# Nanobody recognition of a DUF1844 domain-containing protein

The target was a DUF1844 domain-containing protein from the Bacteroidota/Chlorobiota group.

Target sequence: MSSQSTLNYGNDSPTIPETTMTDSEKHQILFAQLIASLHAGALQQMGKVKNPQTDAVERNLEQAEFTIDMIDMLAEKTKGNITPEEEKLLSTMVRELKLNYVDEKSKDQKPQ

Starting nanobody, numbered sequentially along the chain: EVQLVESGGGLVQAGGSLRLSCVASGIGKLGFLAAWYRQPPGNERDWVATIILDIELYADSVKGRFTVSRDNAKNTLYLQMNSLEPEDTATYYCWDFYRGIWGQGTLVTVSS

Predicted complex (target, then binder):
């Protein structure tokens, strides 16, 4: 029938492990996963990473620029409402992607 | 086929240390967002630490005691666990965002 522990001291029990994420931890992970997905998408669109579905590398620099703009937009809309670590993640990611985009675009504008 | 293989788990006394490793095998490499989770006995799987690009994120319960790192040359994700407590007893899993896959897990038991 009920075999659950009936003892609950409310708080301060060092022997009862807490196994669920806090909302803050959950949101940090969800945010990182969202940004990681957009980052991977932009890299694929610039031809830096193959599609994992076994397709050949396929470039679409217009789509890549749009994806990078979305990350930039997220950085702006979240300003003041994210952790310093999350801010560093976004700024690092945007800078890296923009450098890659300029490099790829220069290959298309001059002799191939 | 790509697999994640954790290792380094075992029995350790409270206050001790362990280093876990996660190696991506087969054709492929760890994604740029990789994480450690753990599942204490009889409980849900809970987030421990994430490394994305070079930014380290930690659950509050392990901050200051655990360190996540990556060695790209060895295609390996590490979790250095110091000052272990009995509440750290769990099966530890690595997770690779790029492929959406989990490892098999490695058991860590911390005795007092």
């Amino acid at each position: 029938m009920s075999s659950q522990s009936t003892l609950n001291y409310g708080n301060d029990s060092p022997t009862i492990p807490e196994t669920t994420m806090t909302d803050s931890e959950k949101h940090q992970i969800l945010f990182a996963q969202l940004i990681a997905s957009l980052h991977a998408g932009a890299l694929q669109q610039m031809g830096k990473v193959k599609n994992p579905q076994t397709d050949a590398v396929e470039r679409n620099l217009e789509q890549a620029e749009f994806t990078i703009d979305m990350i930039d937009m997220l950085a702006e809309k979240t300003k003041g409402n994210i952790t310093p670590e999350e801010e560093k993640l976004l700024s690092t990611m945007v800078r890296e992607l923009k450098l890659n985009y300029v490099d790829e675009k220069s290959k298309d504008q001059k002799p191939q | 086929e790509v697999q994640l293989v954790e290792s380094g788990g075992g029995l350790v006394q409270a206050g001790g240390s362990l280093r876990l490793s996660c190696v991506a095998s087969g054709i492929g490499k760890l994604g740029f967002l990789a994480a450690w989770y753990r599942q204490p006995p009889g409980n849900e799987r809970d987030w421990v630490a994430t490394i994305i690009l070079d930014i380290e994120l930690y659950a509050d319960s392990v901050k200051g005691r655990f360190t996540v790192s990556r060695d790209n040359a060895k295609n390996t994700l590490y979790l250095q666990m110091n000052s272990l407590e009995p509440e750290d007893t769990a099966t530890y899993y690595c997770w690779d965002f790029y492929r959406g896959i989990w490892g098999q897990g490695t058991l860590v038991t911390v005795s007092s």

Every structure and outcome here was computed rather than measured, so effects on binding are at best plausible estimates.

## Round 1: F97L and Y98K

The CDR3 swaps F97L and Y98K ranked worse than the starting design, which remained the reference. Binder F97 had rested against the target's helical Q33, A36 and S37, and binder Y98 against target V49. The variant could not be placed reliably, suggesting that at least one ring had helped to seat the loop.

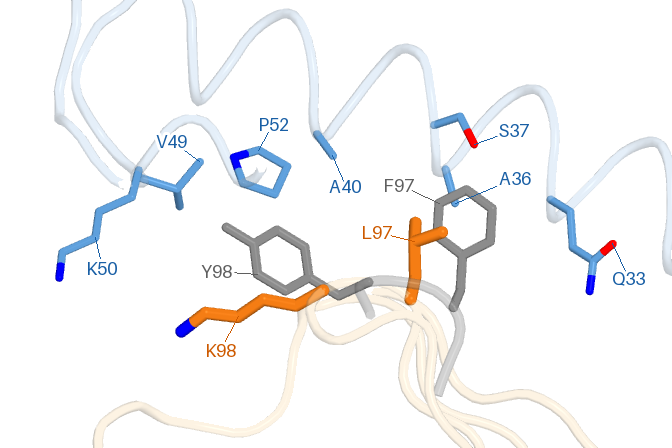
F97L and Y98K near target Q33, A36, S37 and V49, with old side chains gray, new ones orange and target residues blue. In every panel, a dashed line is a polar contact in that particular model; the text goes by what most predictions agree on, which may be fewer bonds.

## Round 2: I52V and G100Q

Pairing I52V in CDR2 with G100Q in CDR3 was computed to be favorable, and both were carried forward. Valine, one carbon smaller than isoleucine, preserved the hydrophobic contact with target L89. Glutamine reached target P14, whereas glycine had lacked a stable partner, and binder F32 gained target A40. Either swap could have supplied the benefit.

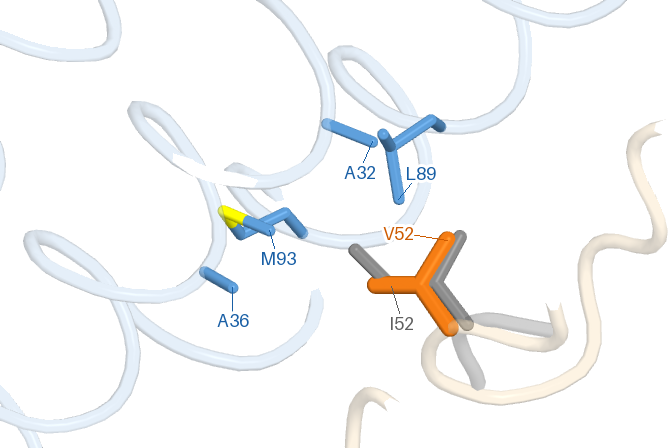
I52V beside target A32, A36, L89 and M93.

## Round 3: V52T and L53Q

V52T and L53Q were expected to reduce affinity sharply and were dropped. In the reference, binder V52 and L53 met target L89 and M93, respectively. With both made polar, no dependable binding arrangement emerged. Burying hydroxyl or amide groups against this greasy helical surface may have cost hydration without offering hydrogen bonds in return.

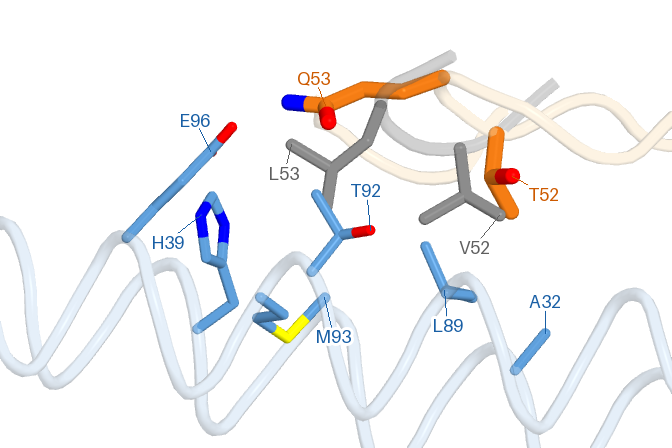
V52T and L53Q near target L89, T92 and M93.

## Round 4: F32I and R99Y

With F32I in CDR1 and R99Y in CDR3, the design ranked better and became the reference. Isoleucine kept the phenylalanine's contacts with target A36 and H39 but gave up A40, so a ring appeared unnecessary there. Neither residue at binder position 99 engaged the target consistently. Framework W102 gained contact with target P14, a possible indirect benefit that could not be assigned to either swap.

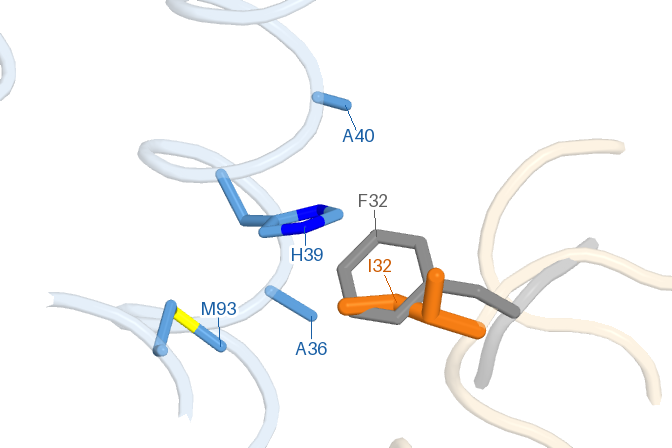
F32I among target A36, H39, A40 and M93.

## Round 5: W95L and F97Y

The combination of W95L and F97Y was computed to be strongly unfavorable and was not kept. Leucine lost the tryptophan's contact with target Q33, while tyrosine retained Q33 but lost A36 and S37, and the binder shifted. The smaller surface at position 95 or the added hydroxyl at 97 may have spoiled the fit against this helix.

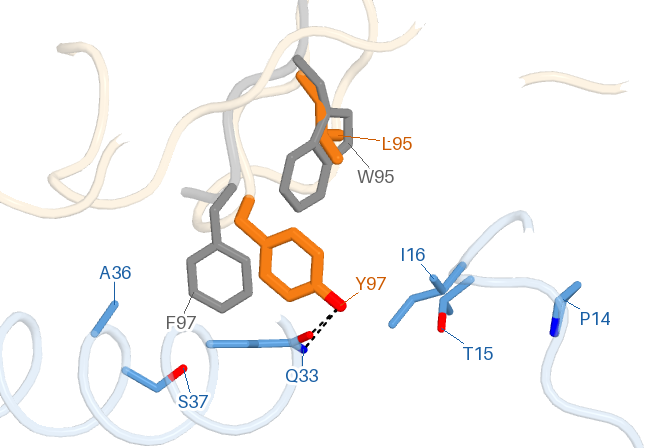
W95L and F97Y near target T15, Q33, A36 and S37.

## Round 6: E56Q and Y98V

E56Q and Y98V ranked far worse, leaving the reference unchanged. Binder E56 had only grazed target E85, and binder Y98 had brushed target Q44, K50 and P52. The variant had no convincing placement, a result these marginal contacts did not explain.

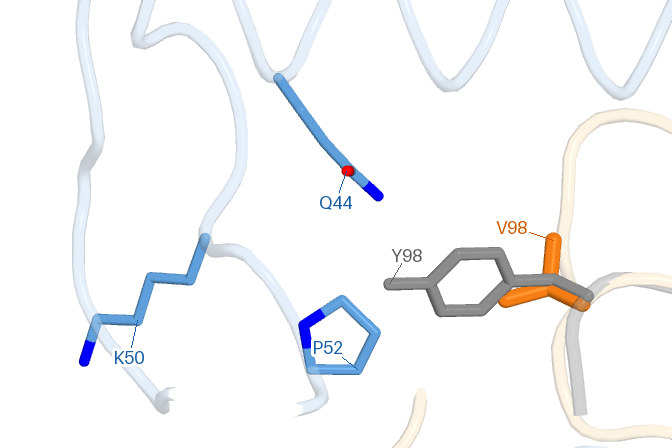
Y98V, overlaid on the earlier design's pose, near target Q44, K50 and P52.

## Round 7: Y99D and Q100R

Introducing Y99D and Q100R was computed to be roughly neutral, and the reference stood. Binder position 99 still had no regular partner, and arginine lost the glutamine's light touch on target T15. The binder moved, and its W102 left target P14. Neither new charge found a lasting partner, which may explain why they mattered little.

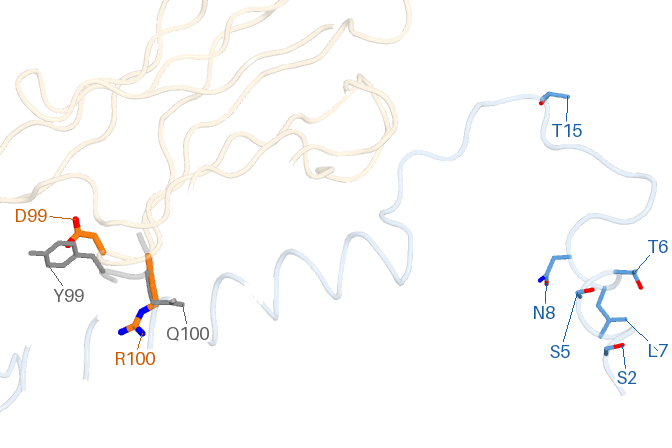
Y99D and Q100R with target S5, T6, L7, N8 and T15.

## Round 8: L33S and F97I

L33S with F97I was expected to reduce affinity, and neither was retained. Binder L33 had covered target A32, Q33 and A36, but serine merely skimmed A36. Isoleucine at 97 kept target Q33 without A36 or S37. The repositioned binder gained contacts with target H39 and P17 but lost the backbone hydrogen bond from its D60 to target E25. Alanines leave a shallow helical surface, which probably needed larger nonpolar partners.

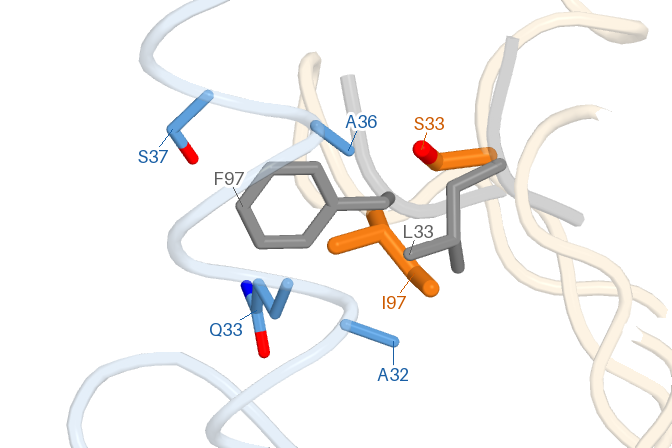
L33S and F97I facing target A32, Q33, A36 and S37.

## Round 9: I32Y and I55F

The variant carrying I32Y and I55F ranked far worse and was set aside. Tyrosine kept target H39 but traded A36 for L43, while phenylalanine kept target K88 and L89 but lost E85. The binder shifted, and its W95 separated from target Q33. One or both rings may have disturbed the wider interface, although position 32 had accommodated phenylalanine earlier.

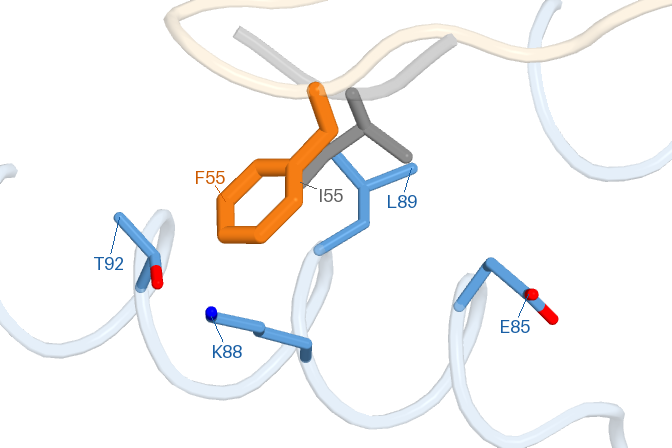
I55F beside target E85, K88, L89 and T92.

## Round 10: I55V and Y98W

I55V and Y98W were expected to leave affinity about the same and were not adopted. Valine preserved contact with target E85, K88 and L89. Tryptophan lay against target A40, V49 and P52, replacing the tyrosine's glancing contacts, and binder D54 formed a salt bridge with target K88. Binder W102 lost target P14, however, which perhaps offset these gains.

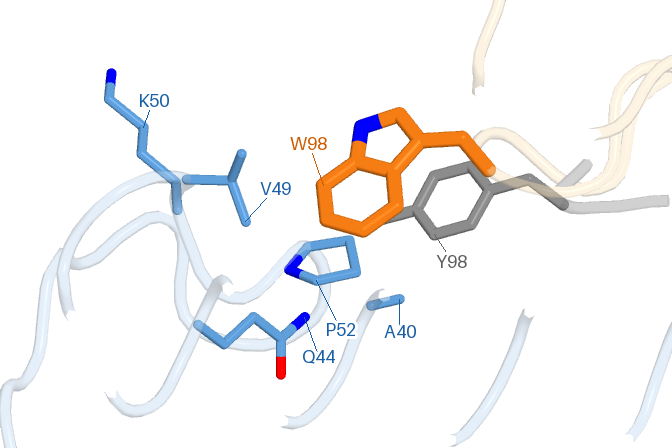
Y98W near target A40, V49 and P52.

## Round 11: I32L and L57S

Together, I32L and L57S were computed to be highly unfavorable, so the reference held. Binder I32 had contacted target A36 and H39, while binder L57 lightly met target Q28, A32 and E85. No trustworthy complex was obtained for the variant. Altered branching at 32 and lost hydrophobic surface at 57 were both plausible causes.

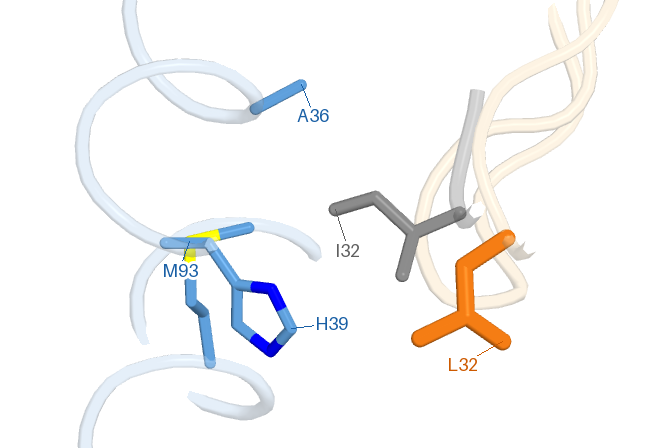
I32L, superimposed on the earlier design's pose, beside target A36, H39 and M93.

## Round 12: L33V and W95F

L33V and W95F ranked far worse and were discarded. Valine lost target A32 and only brushed Q33 and A36, while phenylalanine met target P17 instead of Q33. The binder settled differently, gaining contacts with target T19, I29 and H39 but losing its hydrogen bond to E25. Both new residues were still hydrophobic, suggesting that reach and shape also mattered.

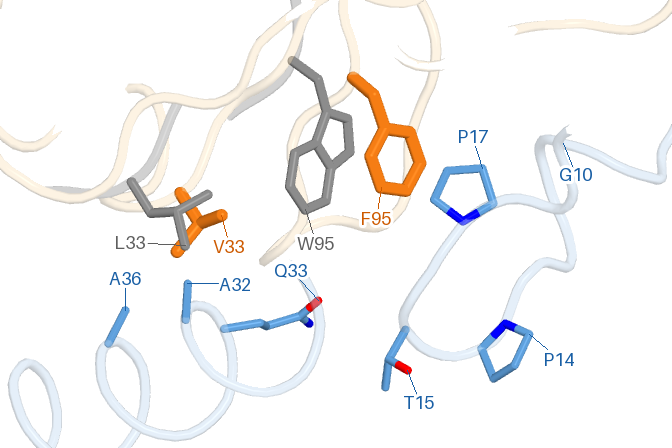
L33V and W95F with target P17, A32, Q33 and A36.

## Round 13: L53S and Y98S

L53S and Y98S were expected to enhance affinity, and this design became the reference. Binder L53 had lain against target L89, T92 and M93, whereas serine scarcely reached M93. Position 98 lost its faint contacts. Meanwhile, binder I32 gained target M93 and binder I55 gained target T92. The smaller residue at 53 may have let these isoleucines take over its surface, though its effect was not isolated.

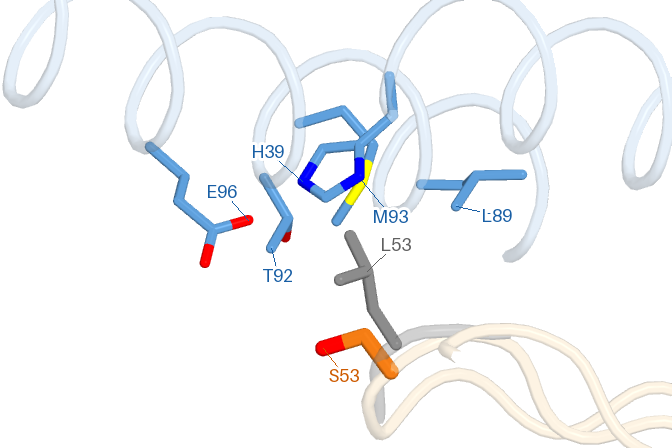
L53S near target H39, L89, T92 and M93.

## Round 14: V52E and S53T

The pair V52E and S53T was computed to be unfavorable and was not carried forward. Glutamate left target L89 for Q28, A32 and E86, forming a hydrogen bond to Q28, while threonine met target E85 and L89. As the binder shifted, its framework lost contacts with target P17, T20 and M21. Repulsion between the new glutamate and target E86, along with those losses, probably outweighed the new bond.

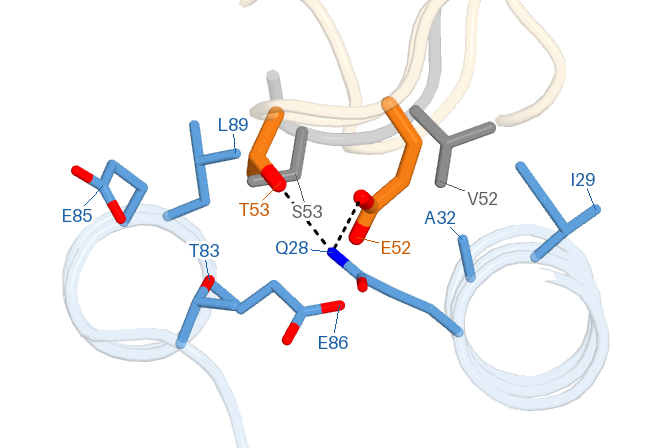
V52E and S53T near target Q28, E85, E86 and L89, with the old binder overlaid on the new pose.

## Round 15: V52S and F97K

A large reduction in affinity was expected from V52S and F97K, and the reference stayed. Binder V52 had covered target L89, and binder F97 had covered target Q33, A36 and S37. The variant could not be positioned with confidence, plausibly because a small hydroxyl group and a flexible cation were poor substitutes for nonpolar packing.

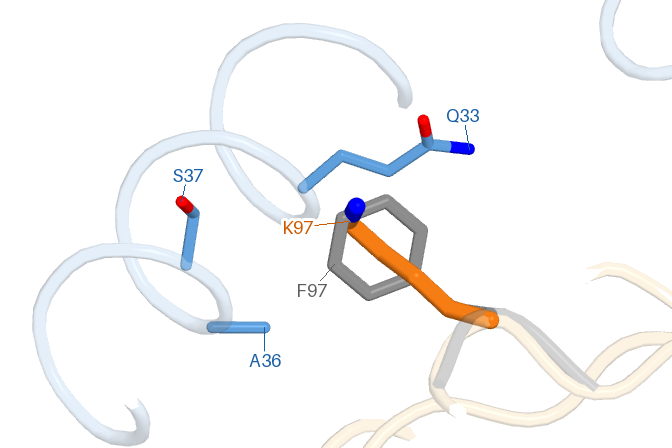
F97K, overlaid on the earlier design's pose, facing target Q33, A36 and S37.

## Round 16: I32V and Q100K

I32V combined with Q100K ranked far worse and was rejected. Valine kept target H39 but lost M93, while lysine, like glutamine, only skirted the loop around target T15. The binder moved, separating its I55 from target T92 and its W95 from target T15 and Q33. Valine may have been too short to span both helices, although lysine could also have contributed.

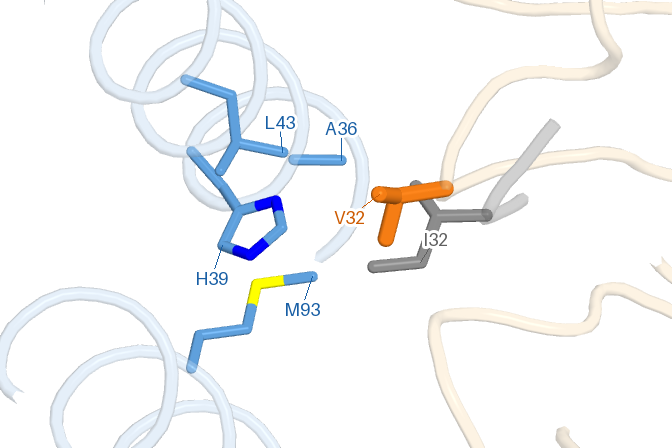
I32V among target A36, H39, L43 and M93.

## Round 17: I55L and L57G

I55L and L57G were computed to be strongly unfavorable and were not kept. Binder I55 had nestled among target E85, K88, L89 and T92, with binder L57 also against E85. No reliable arrangement was found for the variant. Changed branching at 55, or glycine's missing side chain and added flexibility, may have unseated CDR2.

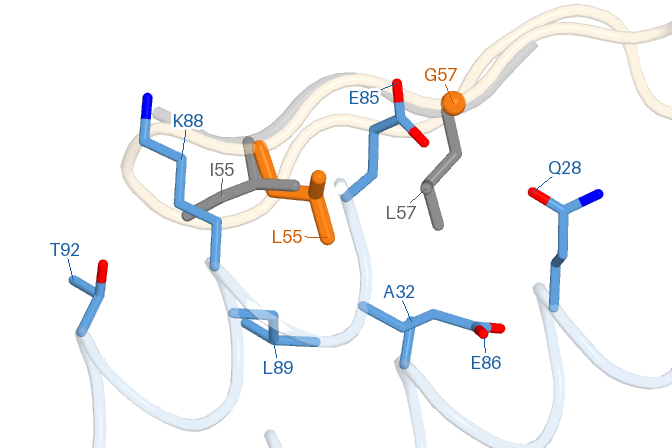
I55L and L57G, superimposed on the earlier design's pose, near target E85, K88, L89 and T92.

## The final design and the target's preferences

The best design came from round 13 and carried F32I, I52V, L53S, Y98S, R99Y and G100Q. It ranked far better than the start, and its interface was predicted with moderate confidence.

Final sequence: EVQLVESGGGLVQAGGSLRLSCVASGIGKLGILAAWYRQPPGNERDWVATIVSDIELYADSVKGRFTVSRDNAKNTLYLQMNSLEPEDTATYYCWDFSYQIWGQGTLVTVSS

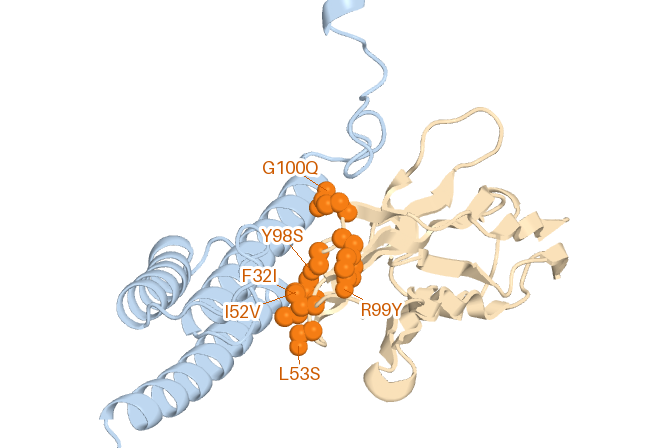
The whole final complex, with the target pale blue, the binder pale orange and side chains differing from the start as orange spheres.

The predictions favored closely fitted nonpolar side chains against two target helices. Binder L33 and the aromatic W95 and F97 covered the target surface from A32 to S37, while aliphatic V52, I55 and L57 covered that from E85 to T92. Binder I32 bridged target H39 and M93. The unchanged framework added packing through W47 and hydrogen bonds from Y37, D46, D60 and W102 to target T15, T20, E25 and P14, respectively.

Because swaps came in pairs, preferences at single positions remained inferences. Serine suited binder positions 53 and 98 together, valine was tolerated at 55, and position 99 accepted varied chemistry. The predictions disfavored variants with polar or charged residues at 52, smaller side chains at 33, 57 or 95, any tested replacement of F97, or tyrosine, leucine or valine at 32. Overall, they favored preserving the fit on both helices over adding peripheral contacts.